The target is the bacterial acyl-CoA thioester hydrolase YbgC: MSAMPEFEFIWQVRVYYEDTDAAGVVYYANYLKFMERARTEWLRALGVEQTALRDEMGVVFVVRHVTVDYLKPARFNDLLTVLTRIKRLGEARIRFAQTLQCDGVLATSEVEVVCVNALTFKPVRIPEHILQLLE

The starting design is a 67-residue minibinder: QSSKKYVALQRKVRRILLKDPEGFEEARKVIEEFLEEGGDDEIVKLEAKSVLRYVEEVERERKKEQQ

Modelled complex:
């Protein structure tokens, strides 16, 4: 039964100058990129290859909704830890909860992705073998 | 990169705890083995701590159900 807590995936990202703005801090939109990399690497580690999913199954995951609370700045050369967990796993949707940390919490986020037909972008069921890898 | 090993650890711990409601010692043993295999790698230490917190939370919740 699903009363058990969820595991947390850990991914590290080094902040480079290309990620920062004139104030010397990470431009806020780039936090979304760090979070996306973490989700991609988690899926890869679980055995989900997104290129194969698109090319062989005709489906892709797309982001449908993002909320972010920006709490503290990240700066050049910080080594960020991105924590990712699945808050809800549905038949066509995944809701992620993500936290960026560097000496404390820098940002928190919820991200909803939807499995869609790669040509029409209409929601479709996540392939069964992928659902099994995510559970 | 050892992210596949980390996910494998998570899956193994989950299987142990789903199969045996009191499997906390076995779960801790596999976490210790993962940590030993990782040497002094700091990411491995963070990963082991994360899975250990998961085990501790499951243990805490199951003890509350026994009361």
């Amino acid at each position: 039964m699903s009363a058990m807590p969820e595991f947390e995936f850990i991914w590290q990202v080094r902040v480079y100058y290309e990620d920062t703005d004139a104030a010397g801090v990470v431009y806020y939109a780039n936090y979304l990129k760090f979070m996306e990399r973490a989700r991609t690497e988690w899926l890869r580690a679980l055995g989900v290859e997104q290129t194969a999913l698109r090319d062989e199954m005709g489906v892709v995951f797309v982001v449908r909704h993002v909320t972010v609370d920006y709490l503290k700045p990240a700066r050049f050369n910080d080594l960020l830890t991105v924590l990712t967990r699945i808050k809800r796993l549905g038949e066509a949707r995944i809701r992620f909860a993500q936290t960026l940390q560097c000496d404390g919490v820098l940002a928190t986020s919820e991200v909803e992705v939807v499995c869609v037909n790669a040509l029409t972008f209409k929601p479709v069921r996540i392939p069964e073998h992928i659902l099994q890898l995510l559970e | 990169q050892s992210s596949k090993k980390y996910v494998a650890l998570q899956r193994k711990v989950r299987r142990i705890l789903l199969k045996d409601p009191e499997g906390f010692e076995e779960a801790r043993k596999v976490i210790e083995e993962f940590l030993e295999e990782g040497g002094d790698d700091e990411i491995v230490k963070l990963e082991a701590k994360s899975v250990l917190r998961y085990v501790e939370e499951v243990e805490r919740e199951r003890k509350k159900e026994q009361q």

The site comprises the target's N-terminal loop, including M4 to E8, the following strand from F9 to Q12, and nearby helical residues A45, L46 and L133. The binder meets it with helices 1 and 3. All structures and effects on binding described here are computational predictions, not laboratory measurements. Each step alters the parent, meaning the best design so far, and substitutions always refer to the binder.

## Step 1

S3D+K4F+Q10V alters helix 1, where S3 rests on target F9, K4 grazes target R44 and A45, and Q10 contacts target F7 and hydrogen-bonds to the target E8 backbone. The combination is predicted to be severely damaging. No reliable binding mode emerges, possibly in part because valine cannot supply glutamine's hydrogen bond.

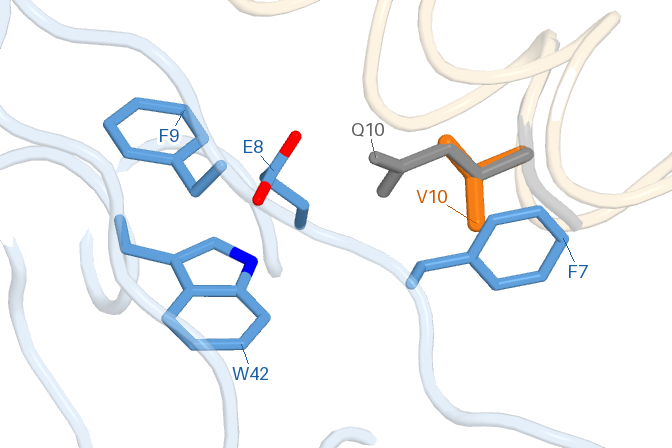
Q10V overlaid on the parent's pose near target F7, E8 and F9, with the old side chain gray, the new one orange and target residues blue. Dashes in these pictures mark polar contacts in a single prediction; some don't hold up in repeat predictions, and the text doesn't count them.

## Step 2

In V13R+L46M+V58L, binder V13 lightly contacts target F7, binder L46 skims target I10 and Q12, and V58 lies against target M4 and P5. The result is computed to be highly unfavorable. The binder's placement becomes uncertain, leaving no contacts from which to identify the cause.

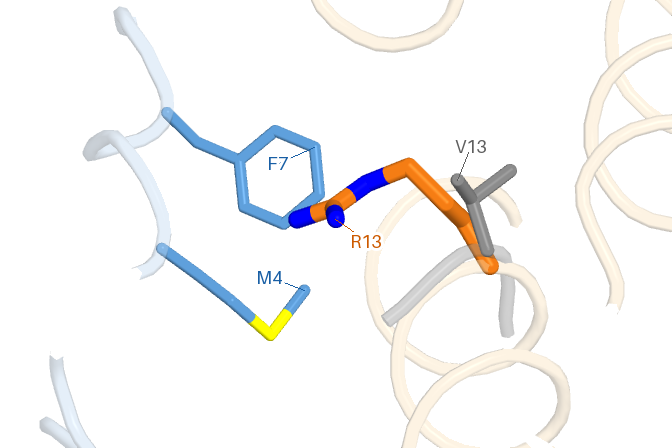
V13R overlaid on the parent's pose, with target M4 and F7.

## Step 3

K4I+V7Y+Q10M replaces the peripheral K4, the hydrogen-bonding Q10, and V7, which sits against target A45 and L46. A large penalty is predicted, and the complex cannot be modelled confidently. Crowding by tyrosine and loss of the glutamine bond are both plausible causes.

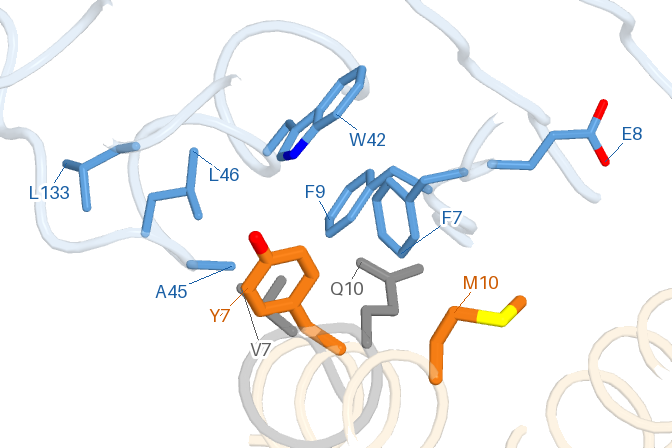
V7Y and Q10M with target F7, E8, A45 and L46.

## Step 4

K5A+I43L changes K5, which lacks a stable target contact, and I43, which leans on target Q12. The pair is predicted to be tolerated, without gain, and is not kept. Binder A5 stays unengaged while L43 meets target I10 and Q12, suggesting that leucine fills much the same role as isoleucine.

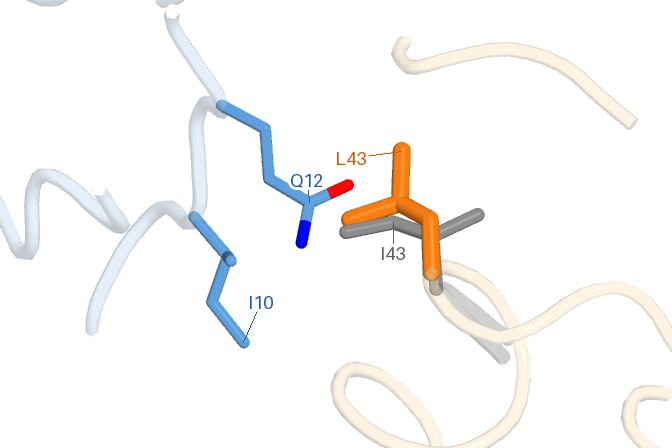
I43L beside target I10 and Q12.

## Step 5

V7Q+E57R replaces the valine against target A45 and L46 and the glutamate against target P5. This is computed to be strongly unfavorable. The binder shifts, losing contacts with target F9, and its Q7 finds no steady partner. Binder R57 bonds to the target E6 backbone but lies against target R85. Lost hydrophobic packing and repulsion between the arginines may both contribute.

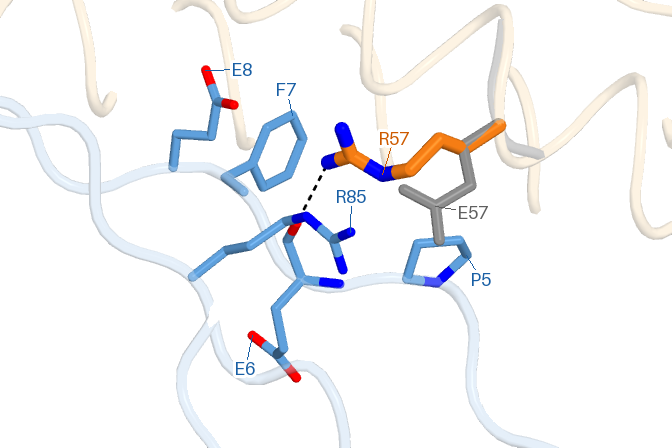
E57R with target P5, E6 and R85, the parent overlaid on the new pose.

## Step 6

S3V+E47D affects S3, against target F9, and E47, which brushes target I10. These substitutions are predicted to be very damaging, with no dependable pose. Both new residues are relatively poor helix formers, but the cause remains unresolved.

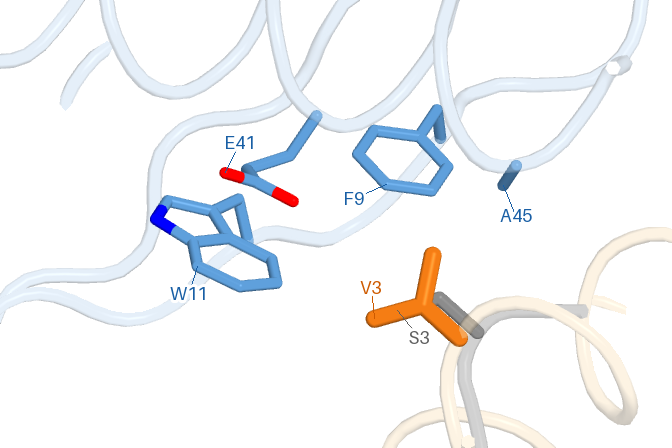
S3V near target F9, W11, E41 and A45.

## Step 7

L17F+L46A exchanges two binder leucines with marginal contacts, L17 to target M4 and L46 to target I10 and Q12. The variant is computed to be unfavorable. Binder A46 only grazes target I10, binder F17 has no stable contact, and neighboring L18 loses target M4. A looser hold on the target loop may be responsible.

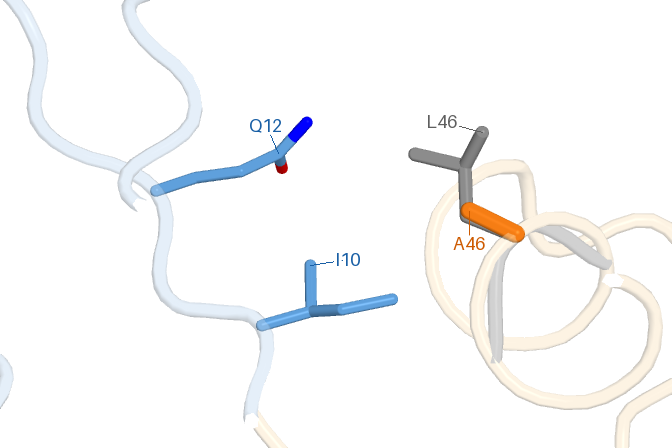
Binder L46A with target I10 and Q12.

## Step 8

Q10L+E47I+V51I replaces the glutamine bonded to target E8, along with residues that skim target I10 and F7, respectively. The predicted effect is strongly damaging. Binder L10 still meets target F7, but the pose moves, bringing I47 to target A45 and taking binder Y6 off target E8 and F9. Hydrophobic contact alone may be insufficient to fix the binder's alignment.

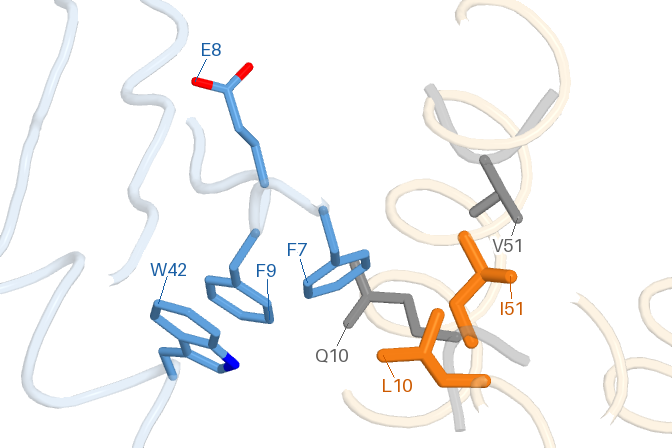
Q10L and V51I with target F7, E8, F9 and W42.

## Step 9

Y6R+Q10L+R11F removes side chains that hydrogen-bond to the target backbone: Y6 and Q10 at target E8, and R11 at target L46 and L133. Y6 also covers target F9 and I10. This set is computed to be highly unfavorable. No credible pose remains, consistent with these bonds helping to position helix 1.

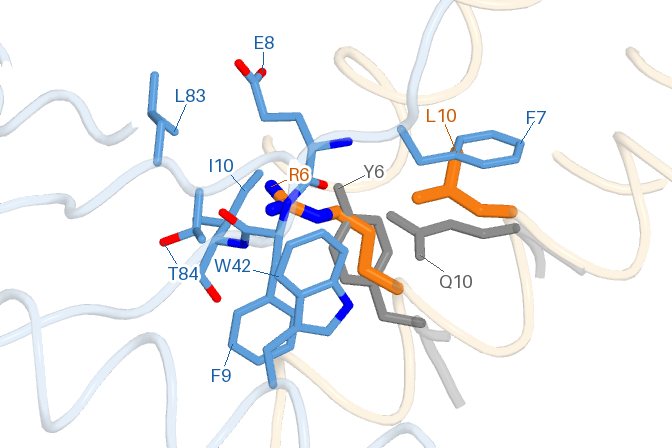
Y6R and Q10L overlaid on the parent's pose, with target F7 to I10.

## Step 10

V13I+Y54H changes V13, at the edge of target F7, and Y54, which spreads across target M4 to F7. The pair is predicted to be advantageous and is carried forward.

Binder I13 now packs against target F7, while H54 retains that ring contact and hydrogen-bonds to the target E6 backbone. Binder K4 gains target A45, binder R14 bonds to the target P5 backbone, and binder L17 settles against that proline. The salt bridge from binder R53 to target E8 is lost, as is the contact of binder E57 with target P5. Isoleucine's extra carbon and histidine's compact polar ring probably fit the loop better, although their contributions cannot be separated.

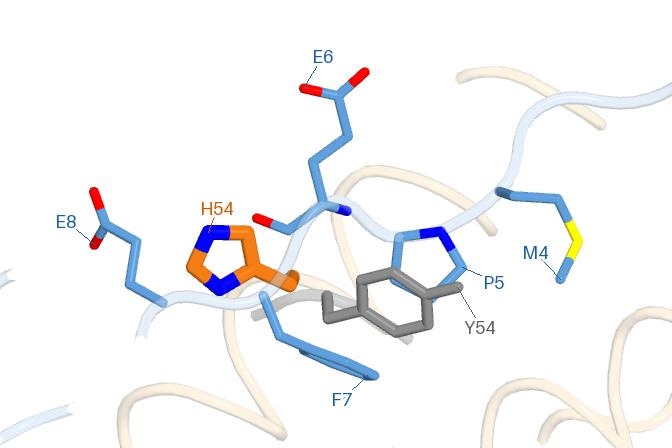
Y54H with target M4 to E8.

## Step 11

I43M+E65Q alters the new parent at I43, against target Q12, and E65, faintly touching target S2 and A3. It is computed to be strongly unfavorable. Binder M43 reaches target I10 and Q12, but Q65 disengages, and binder E61 and R62 lose target A3 and S2, respectively. Release of the target's N-terminus may explain the decline.

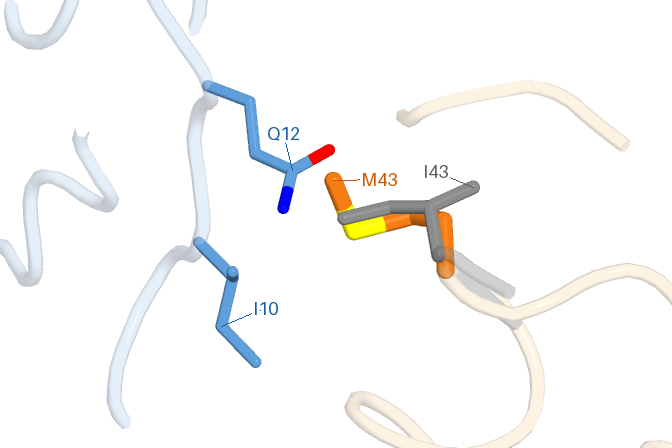
I43M beside target I10 and Q12.

## Step 12

D20N+I31V+E36R involves loop and helix 2 residues with no persistent target contact. The change is predicted to be severely damaging. The new residues also stay off the target, and binder R53 regains its salt bridge to target E8. Contacts do not explain the result; an effect on the binder's fold is possible.

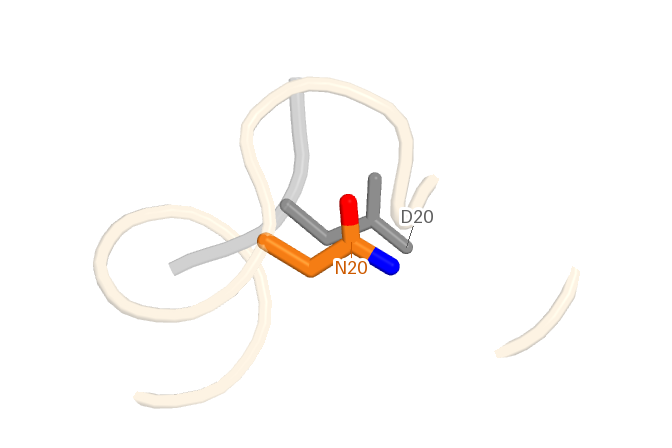
D20N, with no target residue near enough to draw.

## Step 13

Y6M+R14Y+E65T replaces Y6, along target E8 to I10, R14, on target P5 and F7, and the peripheral E65. The computed outcome is very unfavorable. In a shifted pose, binder M6 and T65 lack steady contacts, while Y14 meets target P5, W42 and L46 and bonds to the target L134 backbone. These gains apparently cannot replace the original seating of helix 1.

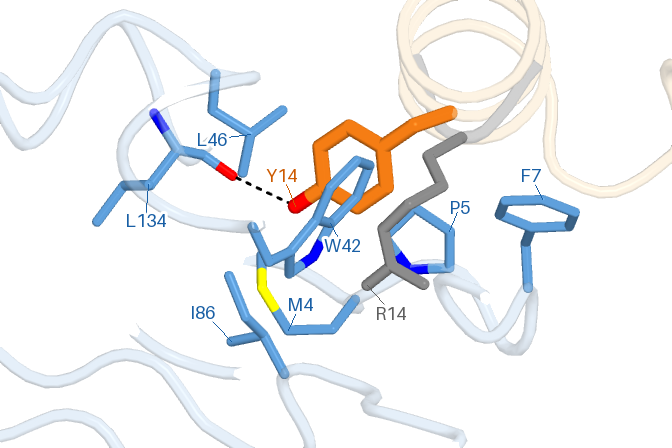
R14Y with target P5, W42, L46 and L134, the parent overlaid on the new pose.

## Step 14

R14I+V51R changes two residues lying against target F7, of which R14 also bonds to the target P5 backbone. Together they are predicted to be highly damaging, and the binder cannot be placed reliably. Isoleucine cannot form that bond, and arginine at 51 may force a charge into tight nonpolar packing.

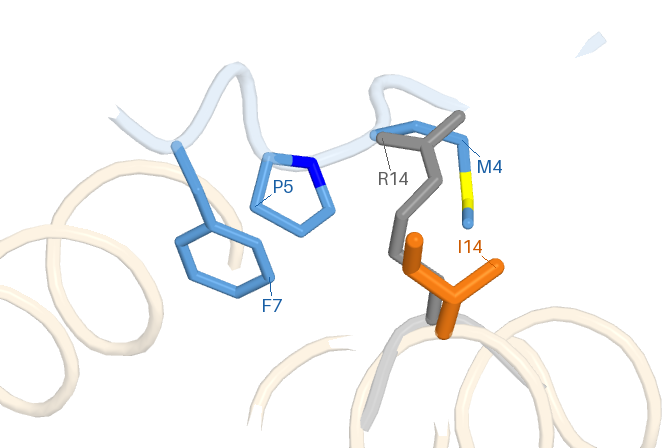
R14I overlaid on the parent's pose, with target M4, P5 and F7.

## Step 15

K4Y+E47M replaces K4, on target A45, and E47, just reaching target I10. Both are predicted to be tolerated together, and the parent is retained. Binder Y4 and M47 reproduce the earlier contacts, which probably explains the neutral result.

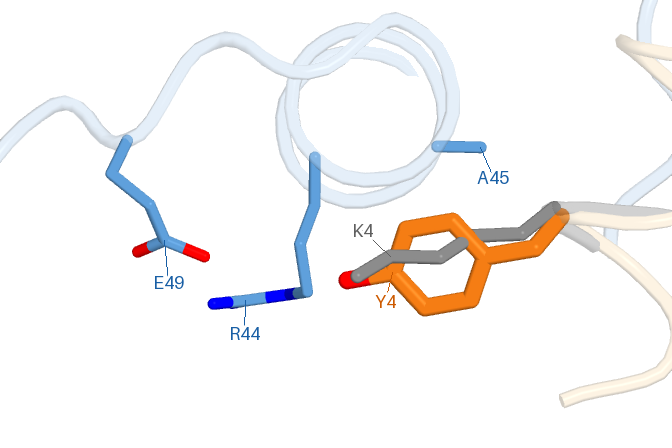
K4Y near target R44, A45 and E49.

## Step 16

I43L+E47R+V58A spans helix 3, where I43 contacts target Q12, E47 grazes target I10, and V58 covers target A3 to P5. The combination is computed to be favorable and becomes the parent.

Binder L43 keeps target Q12, and A58 keeps target M4 and P5. Binder R47 lies along target I10 and hydrogen-bonds to its backbone, while binder L46 and H54 gain packing on target I10 and E6, respectively. Arginine's long chain and donor-rich tip plausibly suit the exposed strand, and alanine may let the loop settle closer. No substitution is isolated, although I43L brings no gain alongside K5A in step 4.

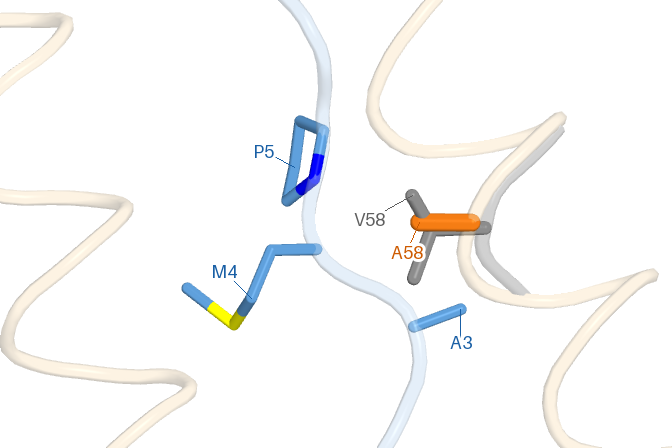
V58A with target A3, M4 and P5.

## Step 17

A58R+E61D replaces the alanine against target M4 and P5 and a glutamate brushing target A3. This is predicted to be strongly damaging. The binder shifts, its R58 only skims target M4, E6 and F7, and its D61 has no stable partner. Arginine is probably too bulky for the space beside the loop.

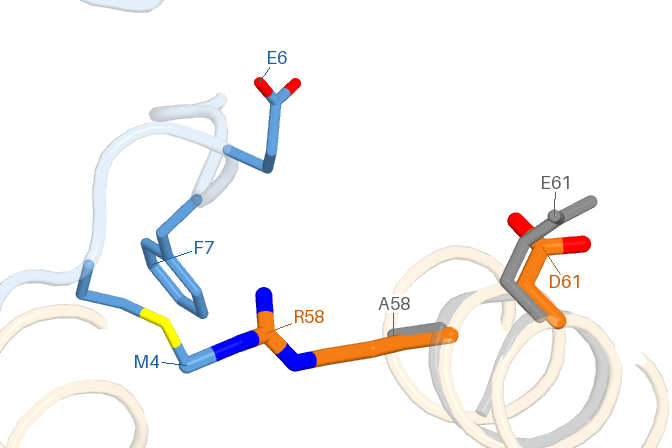
A58R and E61D with target M4, E6 and F7, the parent overlaid on the new pose.

## Final design and target preferences

The best design, from step 16, carries V13I+I43L+E47R+Y54H+V58A. It is predicted to be far more favorable than the start, with a confidently modelled interface.

Its sequence is: QSSKKYVALQRKIRRILLKDPEGFEEARKVIEEFLEEGGDDELVKLRAKSVLRHVEEAERERKKEQQ

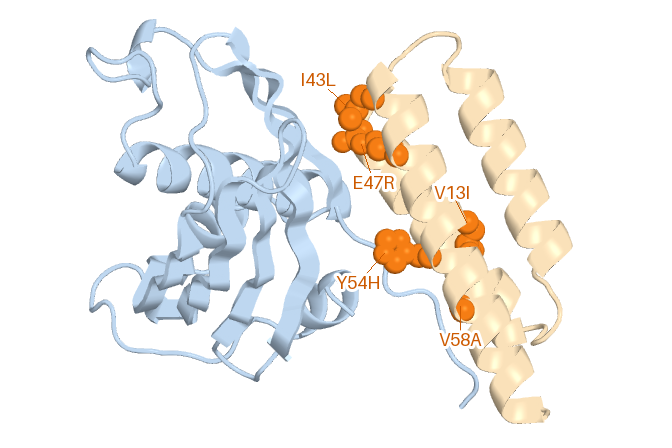
The final complex, with the target pale blue, the binder pale orange and side chains differing from the start as orange spheres.

The predictions favor a binder that surrounds target F7 and hydrogen-bonds to exposed target backbone. Binder I13, V51 and V55 supply aliphatic packing around that ring. Binder R62, R14, H54 and R47 offer polar groups to the backbone of target A3, P5, E6 and I10, respectively. Binder Y6 and Q10 do so at target E8, and binder R11 at target L46 and L133. The salt bridge to target E8 appears dispensable.

Compact side chains are favored at binder positions 3, 7 and 58, and leucines at 17, 18, 43 and 46, while position 4 accepts lysine or tyrosine. The predictions argue against nonpolar replacements at binder positions 6, 10, 11 and 14, against arginine at 13, 51, 57 or 58, and against assuming that residues outside the interface are free to vary. Because every step combines substitutions, these individual preferences remain inferences.